Our target was a DUF971 domain-containing protein from a Chloroflexota bacterium.

Target sequence: MMEITWEDGTRSTYSGEQLRWACPCAECRGEAGMAGRLSRVKSLSDAELKIRDVTLVGQYALQIAFESGHATGIYTFSLLRHLMT

Starting antibody Fv, numbered sequentially along its heavy (H:) and light (L:) chains: VH: DVQLQESGPSLVKPSQTLSLTCSVTGDSVSRRAWSWIRKFPGNRLEYMGYVNAKDYTDYNPSLKSRISITRDTSKNQYYLDLNSVTTEDTATYYCANGLTDYWGQGTLVTVSA VL: DIVLTQSPATLSVTPGNSVSLSCRASQSILNMLHWYQQKSHESPRLLIKYASSRASGIPSRFRGRGRGTRFRLSINSVETEDFGMYFCQQLFGDPWTFGGGTKLEIK

Here is the predicted structure of the unmutated complex.
């Protein structure tokens, strides 16, 4: 699970499952006519859903690595604000 | 399946407040972000802003002094208020979910004296 | 604001032929770009998510590609129901913005 404290003091939490199914990267979404992994499967393994590490990208996004080794997702803070539950 | 339906006046006079309602079925307004988008004559689309599940709002800077997006989770609705309208606010107004996968049918609002 | 420039503004095509529509961003937006179709008197319909992923129910003749600043939507063997407006939208930075659209019309 990942938690963000925003500048306005708001706190948001994100599960690994939520973040993985929302991953915008080309491997998950597909490219050049090839179906992405998330469109080919109905479920993912525990390792694919478990967050390993979170890295800041510039001042605009987070890179999120999962225990499976998947780390190509770049989540903008705009996207993370929209994904709050 | 998520469905969104806009309702409100089709004619508003200049300087008044334009108020629209979006009724949501098939999903809970409390659980996600919800957006308003408008399409001007001439096919220009403008993302107006959103309210998210934590009641956080973000508005297009071009509208920030005039716009308010609010929600009523007990009615499963969210709302647009746009103050001090002019004829330049004439557009078709759409509600949509936060990532804009699902859109309402749109409602044309004309601002005219 | 991030500006999306769509070209051409109008594209006339005979059904059965293939077309490619362009969307160019004023800065890199990674793959954070959606494509929409809008027919007269209808709401926008999501076609492509994240530059290249077809939305549910979208026919395989629609294909998206691109990354960074240059994006294309291809429609192979255009059908009569494909005529209408096409818009790109960036989801990289606030405010989210749309391109000016390409009108696809029958030749």
């Amino acid at each position: 699970m990942m938690e963000i404290t925003w500048e306005d003091g708001t706190r948001s939490t994100y599960s690994g499952e939520q973040l993985r199914w929302a991953c915008p990267c080309a491997e998950c979404r597909g490219e050049a006519g090839m179906a992405g992994r998330l469109s080919r499967v109905k479920s993912l393994s525990d390792a694919e859903l478990k967050i390993r590490d979170v890295t800041l990208v510039g001042q605009y996004a987070l890179q999120i690595a999962f225990e499976s080794g998947h780390a190509t997702g770049i989540y903008t803070f705009s996207l993370l604000r929209h994904l709050m539950t | 399946d998520v469905q969104l339906q806009e309702s409100g006046p089709s004619l508003v006079k200049p300087s008044q407040t334009l108020s629209l309602t979006c009724s949501v079925t098939g999903d809970s307004v409390s659980r996600r972000a919800w957006s308003w988008i408008r399409k001007f004559p001439g096919n220009r689309l403008e993302y107006m802003g959103y309210v998210n599940a934590k009641d956080y709002t973000d508005y297009n800077p071009s509208l920030k002094s005039r716009i308010s997006i609010t929600r009523d989770t007990s009615k499963n609705q969210y709302y647009l208020d746009l103050n001090s309208v002019t004829t330049e606010d004439t557009a078709t107004y759409y509600c949509a979910n936060g990532l804009t996968d699902y859109w309402g049918q749109g409602t044309l609002v004309t601002v005219s004296a | 604001d991030i500006v999306l420039t769509q070209s051409p503004a109008t594209l006339s095509v005979t059904p059965g032929n293939s077309v490619s529509l362009s969307c160019r961003a004023s800065q890199s937006i990674l793959n954070m770009l959606h494509w929409y179709q809008q027919k007269s008197h209808e709401s926008p319909r999501l076609l492509i998510k994240y530059a290249s992923s077809r939305a549910s129910g979208i026919p395989s003749r629609f294909r998206g590609r691109g990354r960074g600043t240059r994006f294309r939507l291809s429609i192979n063997s255009v059908e009569t129901e494909d005529f209408g407006m096409y818009f790109c939208q960036q989801l990289f930075g606030d405010p989210w913005t749309f391109g000016g659209g390409t009108k696809l019309e029958i030749k």

Every structure and outcome here was computed, and none was confirmed by experiment.

## Mutant 1

We begin with L:L30G/L:D94F. L:Leu30 rested against Ile74 and L:Asp94 hydrogen-bonded to Ser78; unprefixed residues are the target's. The modelled interface deteriorated sharply from our first reference, the starting design. No reliable binding mode emerged, and either the lost hydrophobic contact or the lost polar one could have been responsible.

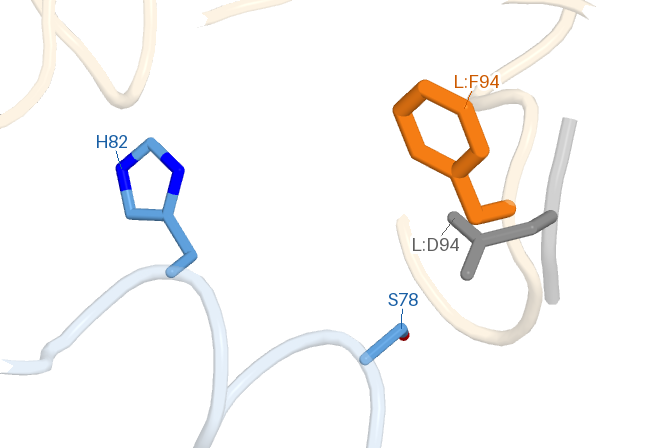
L:D94F near Ser78 and His82, with the old side chain gray, the new one orange and target residues blue. These views use one predicted model apiece and draw its polar contacts as dashes; the text follows the consensus of the predictions, so the two can differ.

## Mutant 2

Next came H:R32F/H:N52E. H:Arg32 grazed Met84, while H:Asn52 lay against it and hydrogen-bonded to the Arg81 backbone. The modelled interface deteriorated severely, leaving the antibody's placement uncertain. Glutamate cannot donate a hydrogen bond as asparagine can, which may have mattered, but neither edit was tested alone.

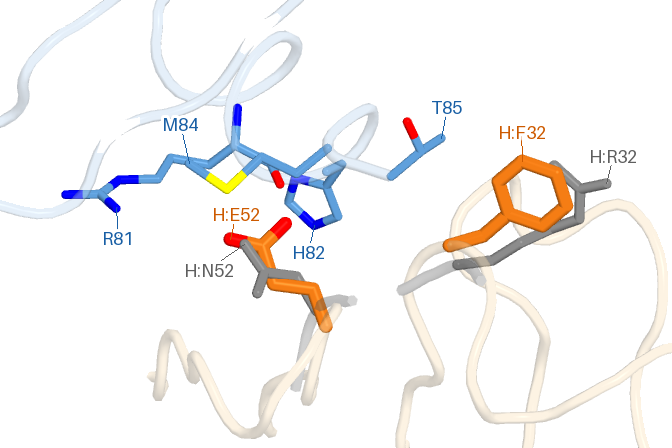
H:R32F/H:N52E laid onto the earlier pose, near Arg81, His82, Met84 and Thr85.

## Mutant 3

H:Y50N replaced a CDR-H2 ring that leaned on His82, in a target helix. The modelled interface deteriorated. Asparagine kept the contact and even added a hydrogen bond to His82, so the broad aromatic surface was probably worth more than that bond.

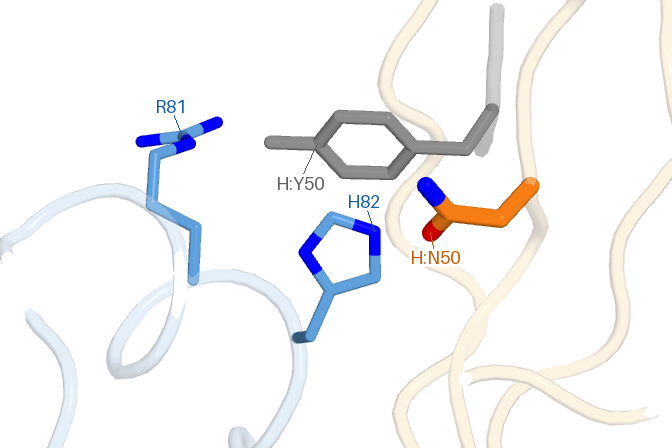
H:Y50N beside Arg81 and His82.

## Mutant 4

In CDR-H3, H:G98R changed a glycine just within reach of His82. Here the modelled interface deteriorated drastically. No convincing complex formed, plausibly because a long, charged side chain had no room there.

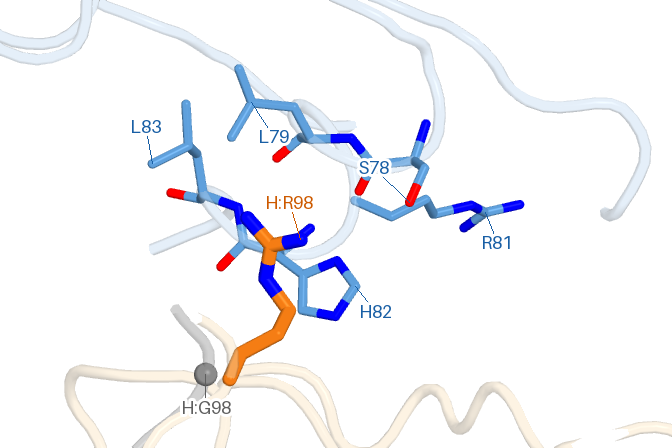
H:G98R laid onto the earlier pose, near Ser78, Leu79, Arg81 and His82.

## Mutant 5

L:S53A altered a CDR-L2 serine that touched Arg29 and hydrogen-bonded to its backbone. The modelled interface improved, and this became the reference. Alanine lost the bond but stayed against Arg29. The contacts don't explain the gain, though the hydroxyl was apparently dispensable.

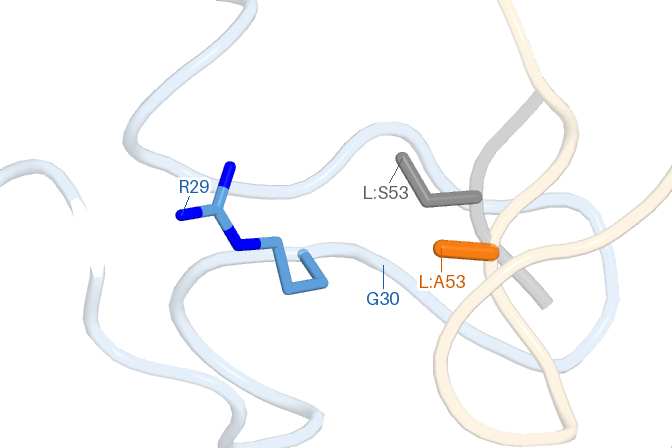
L:S53A beside Arg29 and Gly30.

## Mutant 6

H:Y50L/H:Y56L exchanged the tyrosines lying against His82 and Arg81, respectively. A steep deterioration of the modelled interface followed, with no dependable pose. Leucine kept hydrophobic character but lacked a flat ring, perhaps a costly loss beside His82, although this pair alone could not assign the blame.

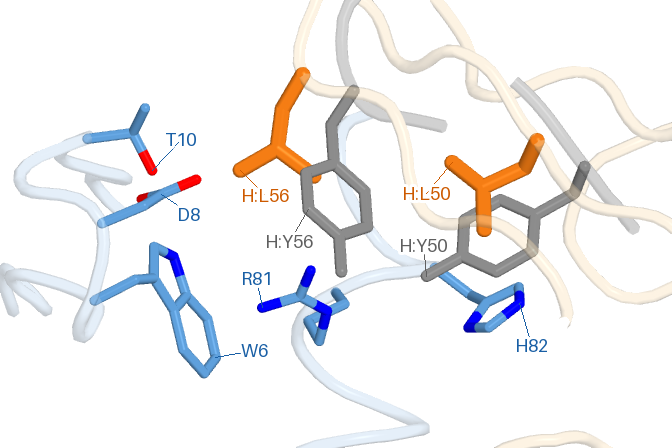
H:Y50L/H:Y56L with Asp8, Thr10, Arg81 and His82.

## Mutant 7

Now to CDR-L1 and L:M32Y, where the methionine touched Leu79. The modelled interface improved, giving us a new reference. Tyrosine nestled against Pro24, Thr76 and Leu79 and hydrogen-bonded to the backbones of Ile74 and Thr76. It seemed to suit a site offering both nonpolar surface for a ring and backbone partners for a hydroxyl.

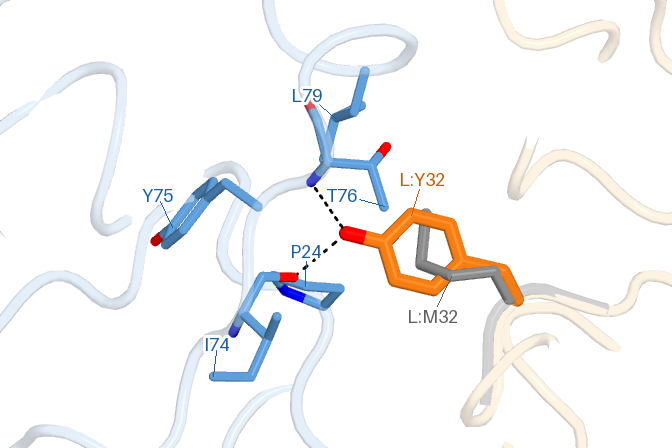
L:M32Y among Pro24, Ile74, Thr76 and Leu79.

## Mutant 8

L:F92W enlarged a CDR-L3 ring that sat against Tyr60 and Thr76, on the target's strands. The modelled interface deteriorated. Tryptophan kept Thr76 but traded Tyr60 for Ile74, suggesting that phenylalanine's aromatic pairing was the better fit.

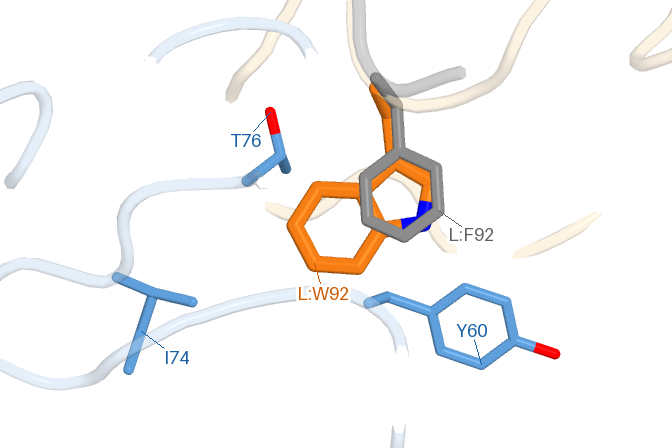
L:F92W near Tyr60, Ile74 and Thr76.

## Mutant 9

L:Y32D/L:D94G replaced both the tyrosine amid Pro24, Ile74, Thr76 and Leu79 and the aspartate bonded to Ser78. The modelled interface deteriorated greatly, and no trustworthy arrangement remained. Putting charge beside nonpolar residues could have hurt, as could losing the Ser78 bond.

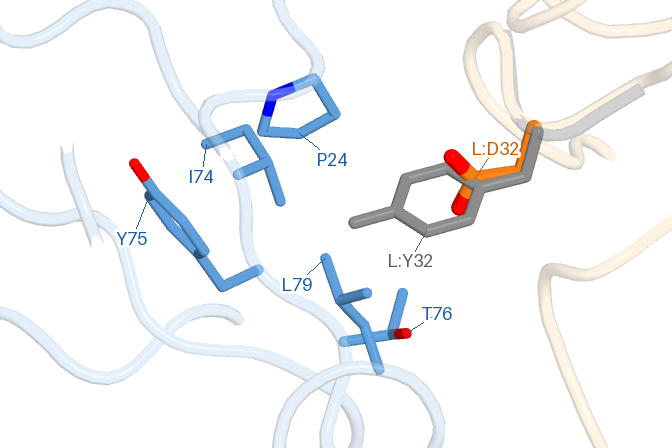
L:Y32D among Pro24, Ile74, Thr76 and Leu79.

## Mutant 10

L:K49G removed a framework lysine whose positive charge lay close to Arg29. The modelled interface was essentially unchanged, so the reference stayed. Glycine made no lasting target contact, and any repulsion it relieved was presumably weak.

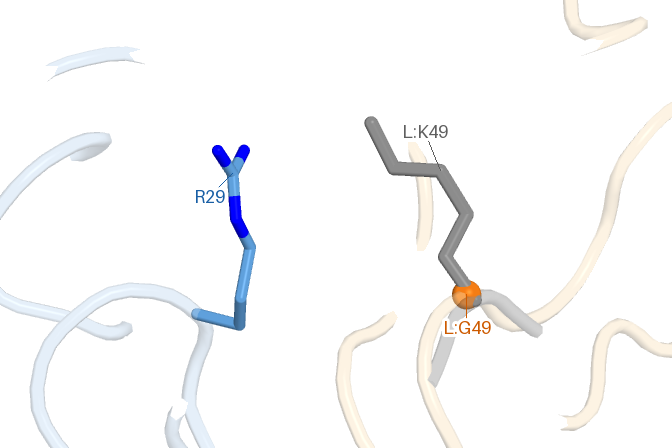
L:K49G near Arg29.

## Mutant 11

Next door, L:Y50I changed a tyrosine spanning Pro24 and Arg29. This time the modelled interface deteriorated sharply. Isoleucine retained only Pro24. An aromatic face can lie along an arginine and interact with its charge, which a branched aliphatic group probably could not reproduce.

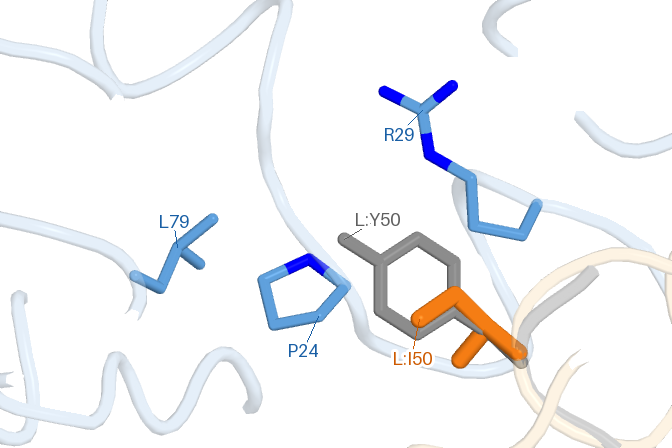
L:Y50I with Pro24, Arg29 and Leu79.

## Mutant 12

With H:Y50R we returned to the heavy-chain ring against His82. The modelled interface deteriorated. Arginine only brushed Ser78, Arg81 and His82. Around it, H:Tyr47 lost its hydrogen bond to His82, H:Ala53 left Thr85, and H:Tyr56 moved from Arg81 to Thr10 and Met84. A new salt bridge between H:Asp58 and Arg81 apparently could not make up for the missing ring and these shifts.

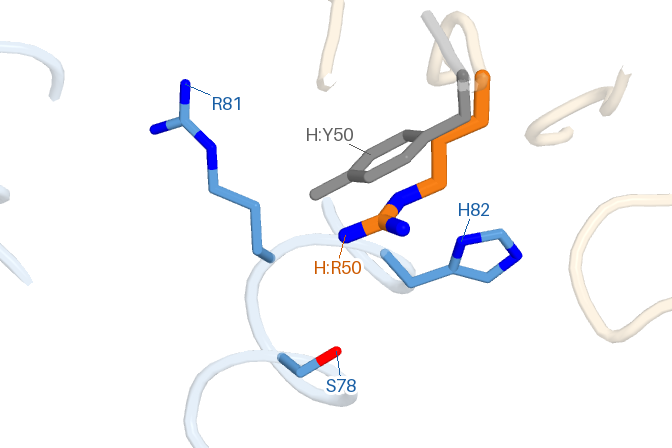
H:Y50R near Ser78, Arg81 and His82.

## Mutant 13

Then came L:S52T/L:W96Y. L:Ser52 hydrogen-bonded to the Gly30 backbone and touched Glu31; L:Trp96 hydrogen-bonded to Ser78 and rested on His82. The modelled interface improved, and both edits entered the reference. Threonine preserved serine's contacts, while tyrosine preserved tryptophan's and added a hydrogen bond to His82. Elsewhere, H:Tyr47 lost its His82 bond and L:Arg63 gained one to the Ala32 backbone. The tyrosine hydroxyl may have helped, but we cannot divide the credit.

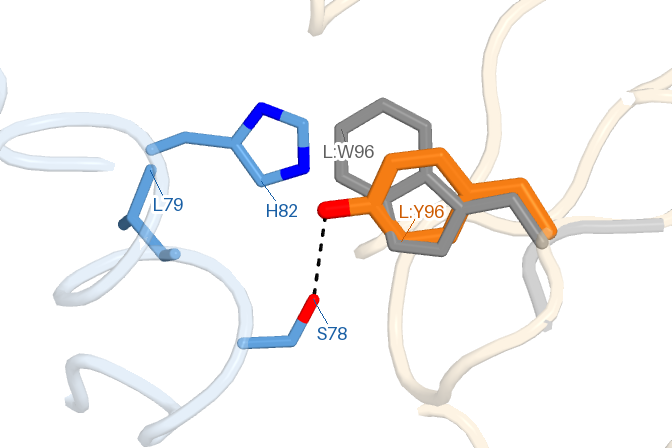
L:W96Y beside Ser78, Leu79 and His82.

## Mutant 14

L:Y32S kept a hydroxyl but removed the ring that met Pro24, Thr76 and Leu79 and carried hydrogen bonds to the target backbone. The modelled interface deteriorated. Serine held no persistent contact, most likely because it was too short to reach.

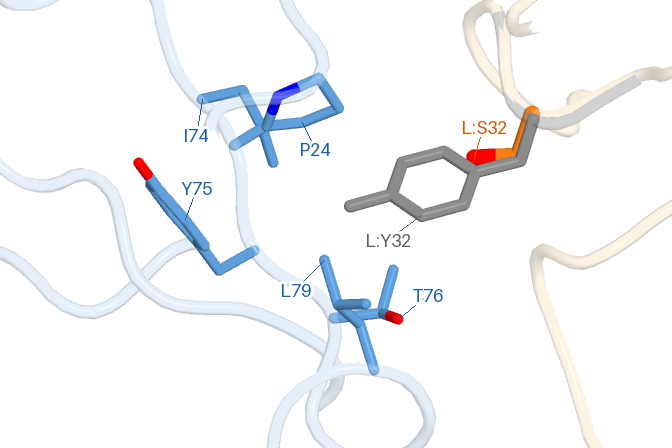
L:Y32S with Pro24, Ile74, Thr76 and Leu79.

## Mutant 15

Back in CDR-H3, H:L99P replaced a leucine that by then lay against His82. The result was a deterioration of the modelled interface. Proline gave up that contact, and its rigid backbone may also have constrained this short loop.

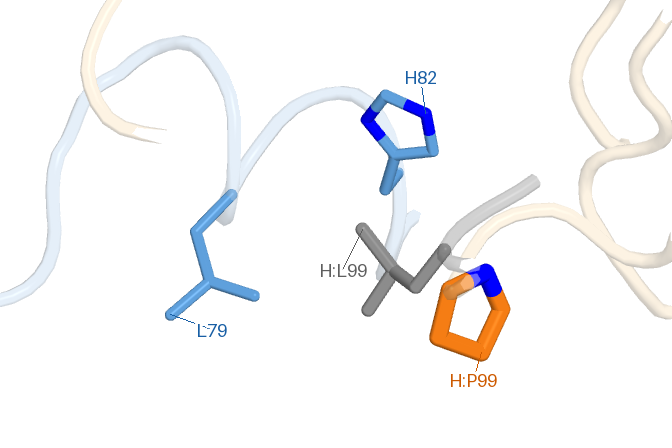
H:L99P near Leu79 and His82.

## Mutant 16

L:Y50W/L:R54K changed the ring across Pro24 and Arg29, along with an arginine that skimmed Gly33. The modelled interface held about level, and neither edit was kept. Tryptophan maintained both contacts, consistent with this site wanting an aromatic face. Lysine made no stable contact, L:Lys49 no longer lay near Arg29, and L:Arg63 lost its Ala32 bond, so opposing effects may have cancelled.

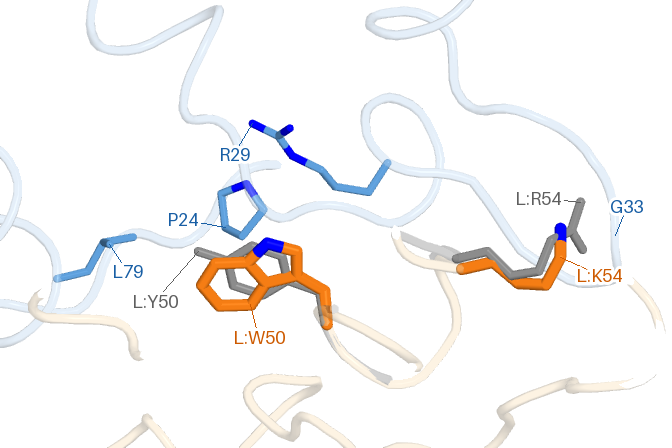
L:Y50W/L:R54K with Pro24, Arg29, Gly33 and Leu79.

## Mutant 17

H:Y56L, now on its own, replaced the tyrosine against Arg81. The modelled interface stayed much the same, as did the reference. Leucine settled against Thr10 and Met84 instead, perhaps an even trade. That pointed to H:Y50L as the likelier problem in mutant 6, though the background had since changed.

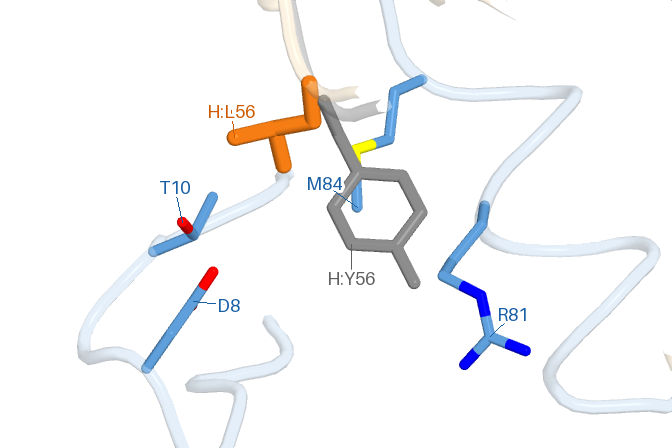
H:Y56L near Asp8, Thr10, Arg81 and Met84.

## Mutant 18

H:G98A added just a methyl group to the glycine at the edge of His82. The modelled interface deteriorated, even though alanine made fuller contact with the histidine. Together with the arginine result, this suggested that the position needed glycine's small size or backbone freedom.

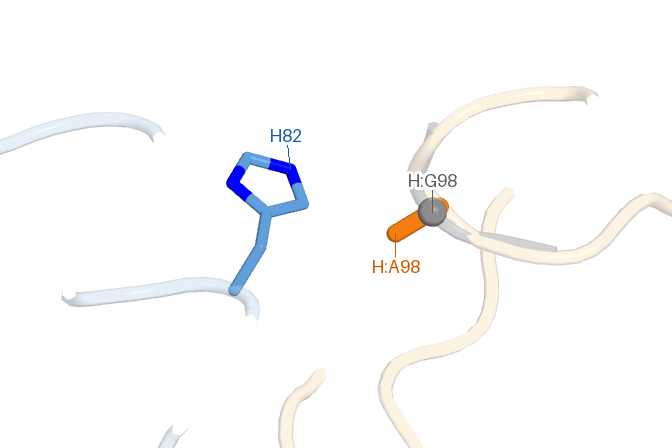
H:G98A beside His82.

## What the predictions favored

The best design was mutant 13, carrying L:M32Y/L:S52T/L:S53A/L:W96Y. Its modelled interface was confidently predicted and greatly improved over the start.

Final sequence: VH: DVQLQESGPSLVKPSQTLSLTCSVTGDSVSRRAWSWIRKFPGNRLEYMGYVNAKDYTDYNPSLKSRISITRDTSKNQYYLDLNSVTTEDTATYYCANGLTDYWGQGTLVTVSA VL: DIVLTQSPATLSVTPGNSVSLSCRASQSILNYLHWYQQKSHESPRLLIKYATARASGIPSRFRGRGRGTRFRLSINSVETEDFGMYFCQQLFGDPYTFGGGTKLEIK

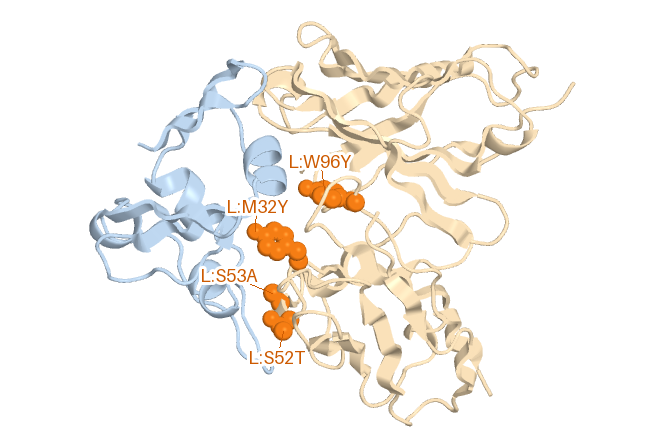
The final complex, with the target pale blue, the binder pale orange and side chains differing from the start as orange spheres.

So what did this target want? The predictions favored aromatic rings at several sites. Around Ser78 and His82, the best design placed tyrosines at H:50 and L:96, with H:Leu99 alongside and glycine at H:98. The patch formed by Pro24, Ile74, Thr76 and Leu79 favored tyrosine at L:32, long enough to hydrogen-bond to the backbone. Pro24 and Arg29 favored an aromatic at L:50, and Tyr60 paired best with phenylalanine at L:92.

Small side chains served along Arg29 to Glu31, with alanine at L:53 and threonine at L:52, while L:49 and H:56 tolerated change. H:Asn52, L:Leu30 and L:Asp94 looked worth keeping, although they were altered only in paired edits.

The predictions argued against replacing the key rings with small, aliphatic or charged residues, enlarging L:Phe92 or H:Gly98, and putting proline at H:99. They also showed that an added hydrogen bond or contact did not guarantee a better modelled interface.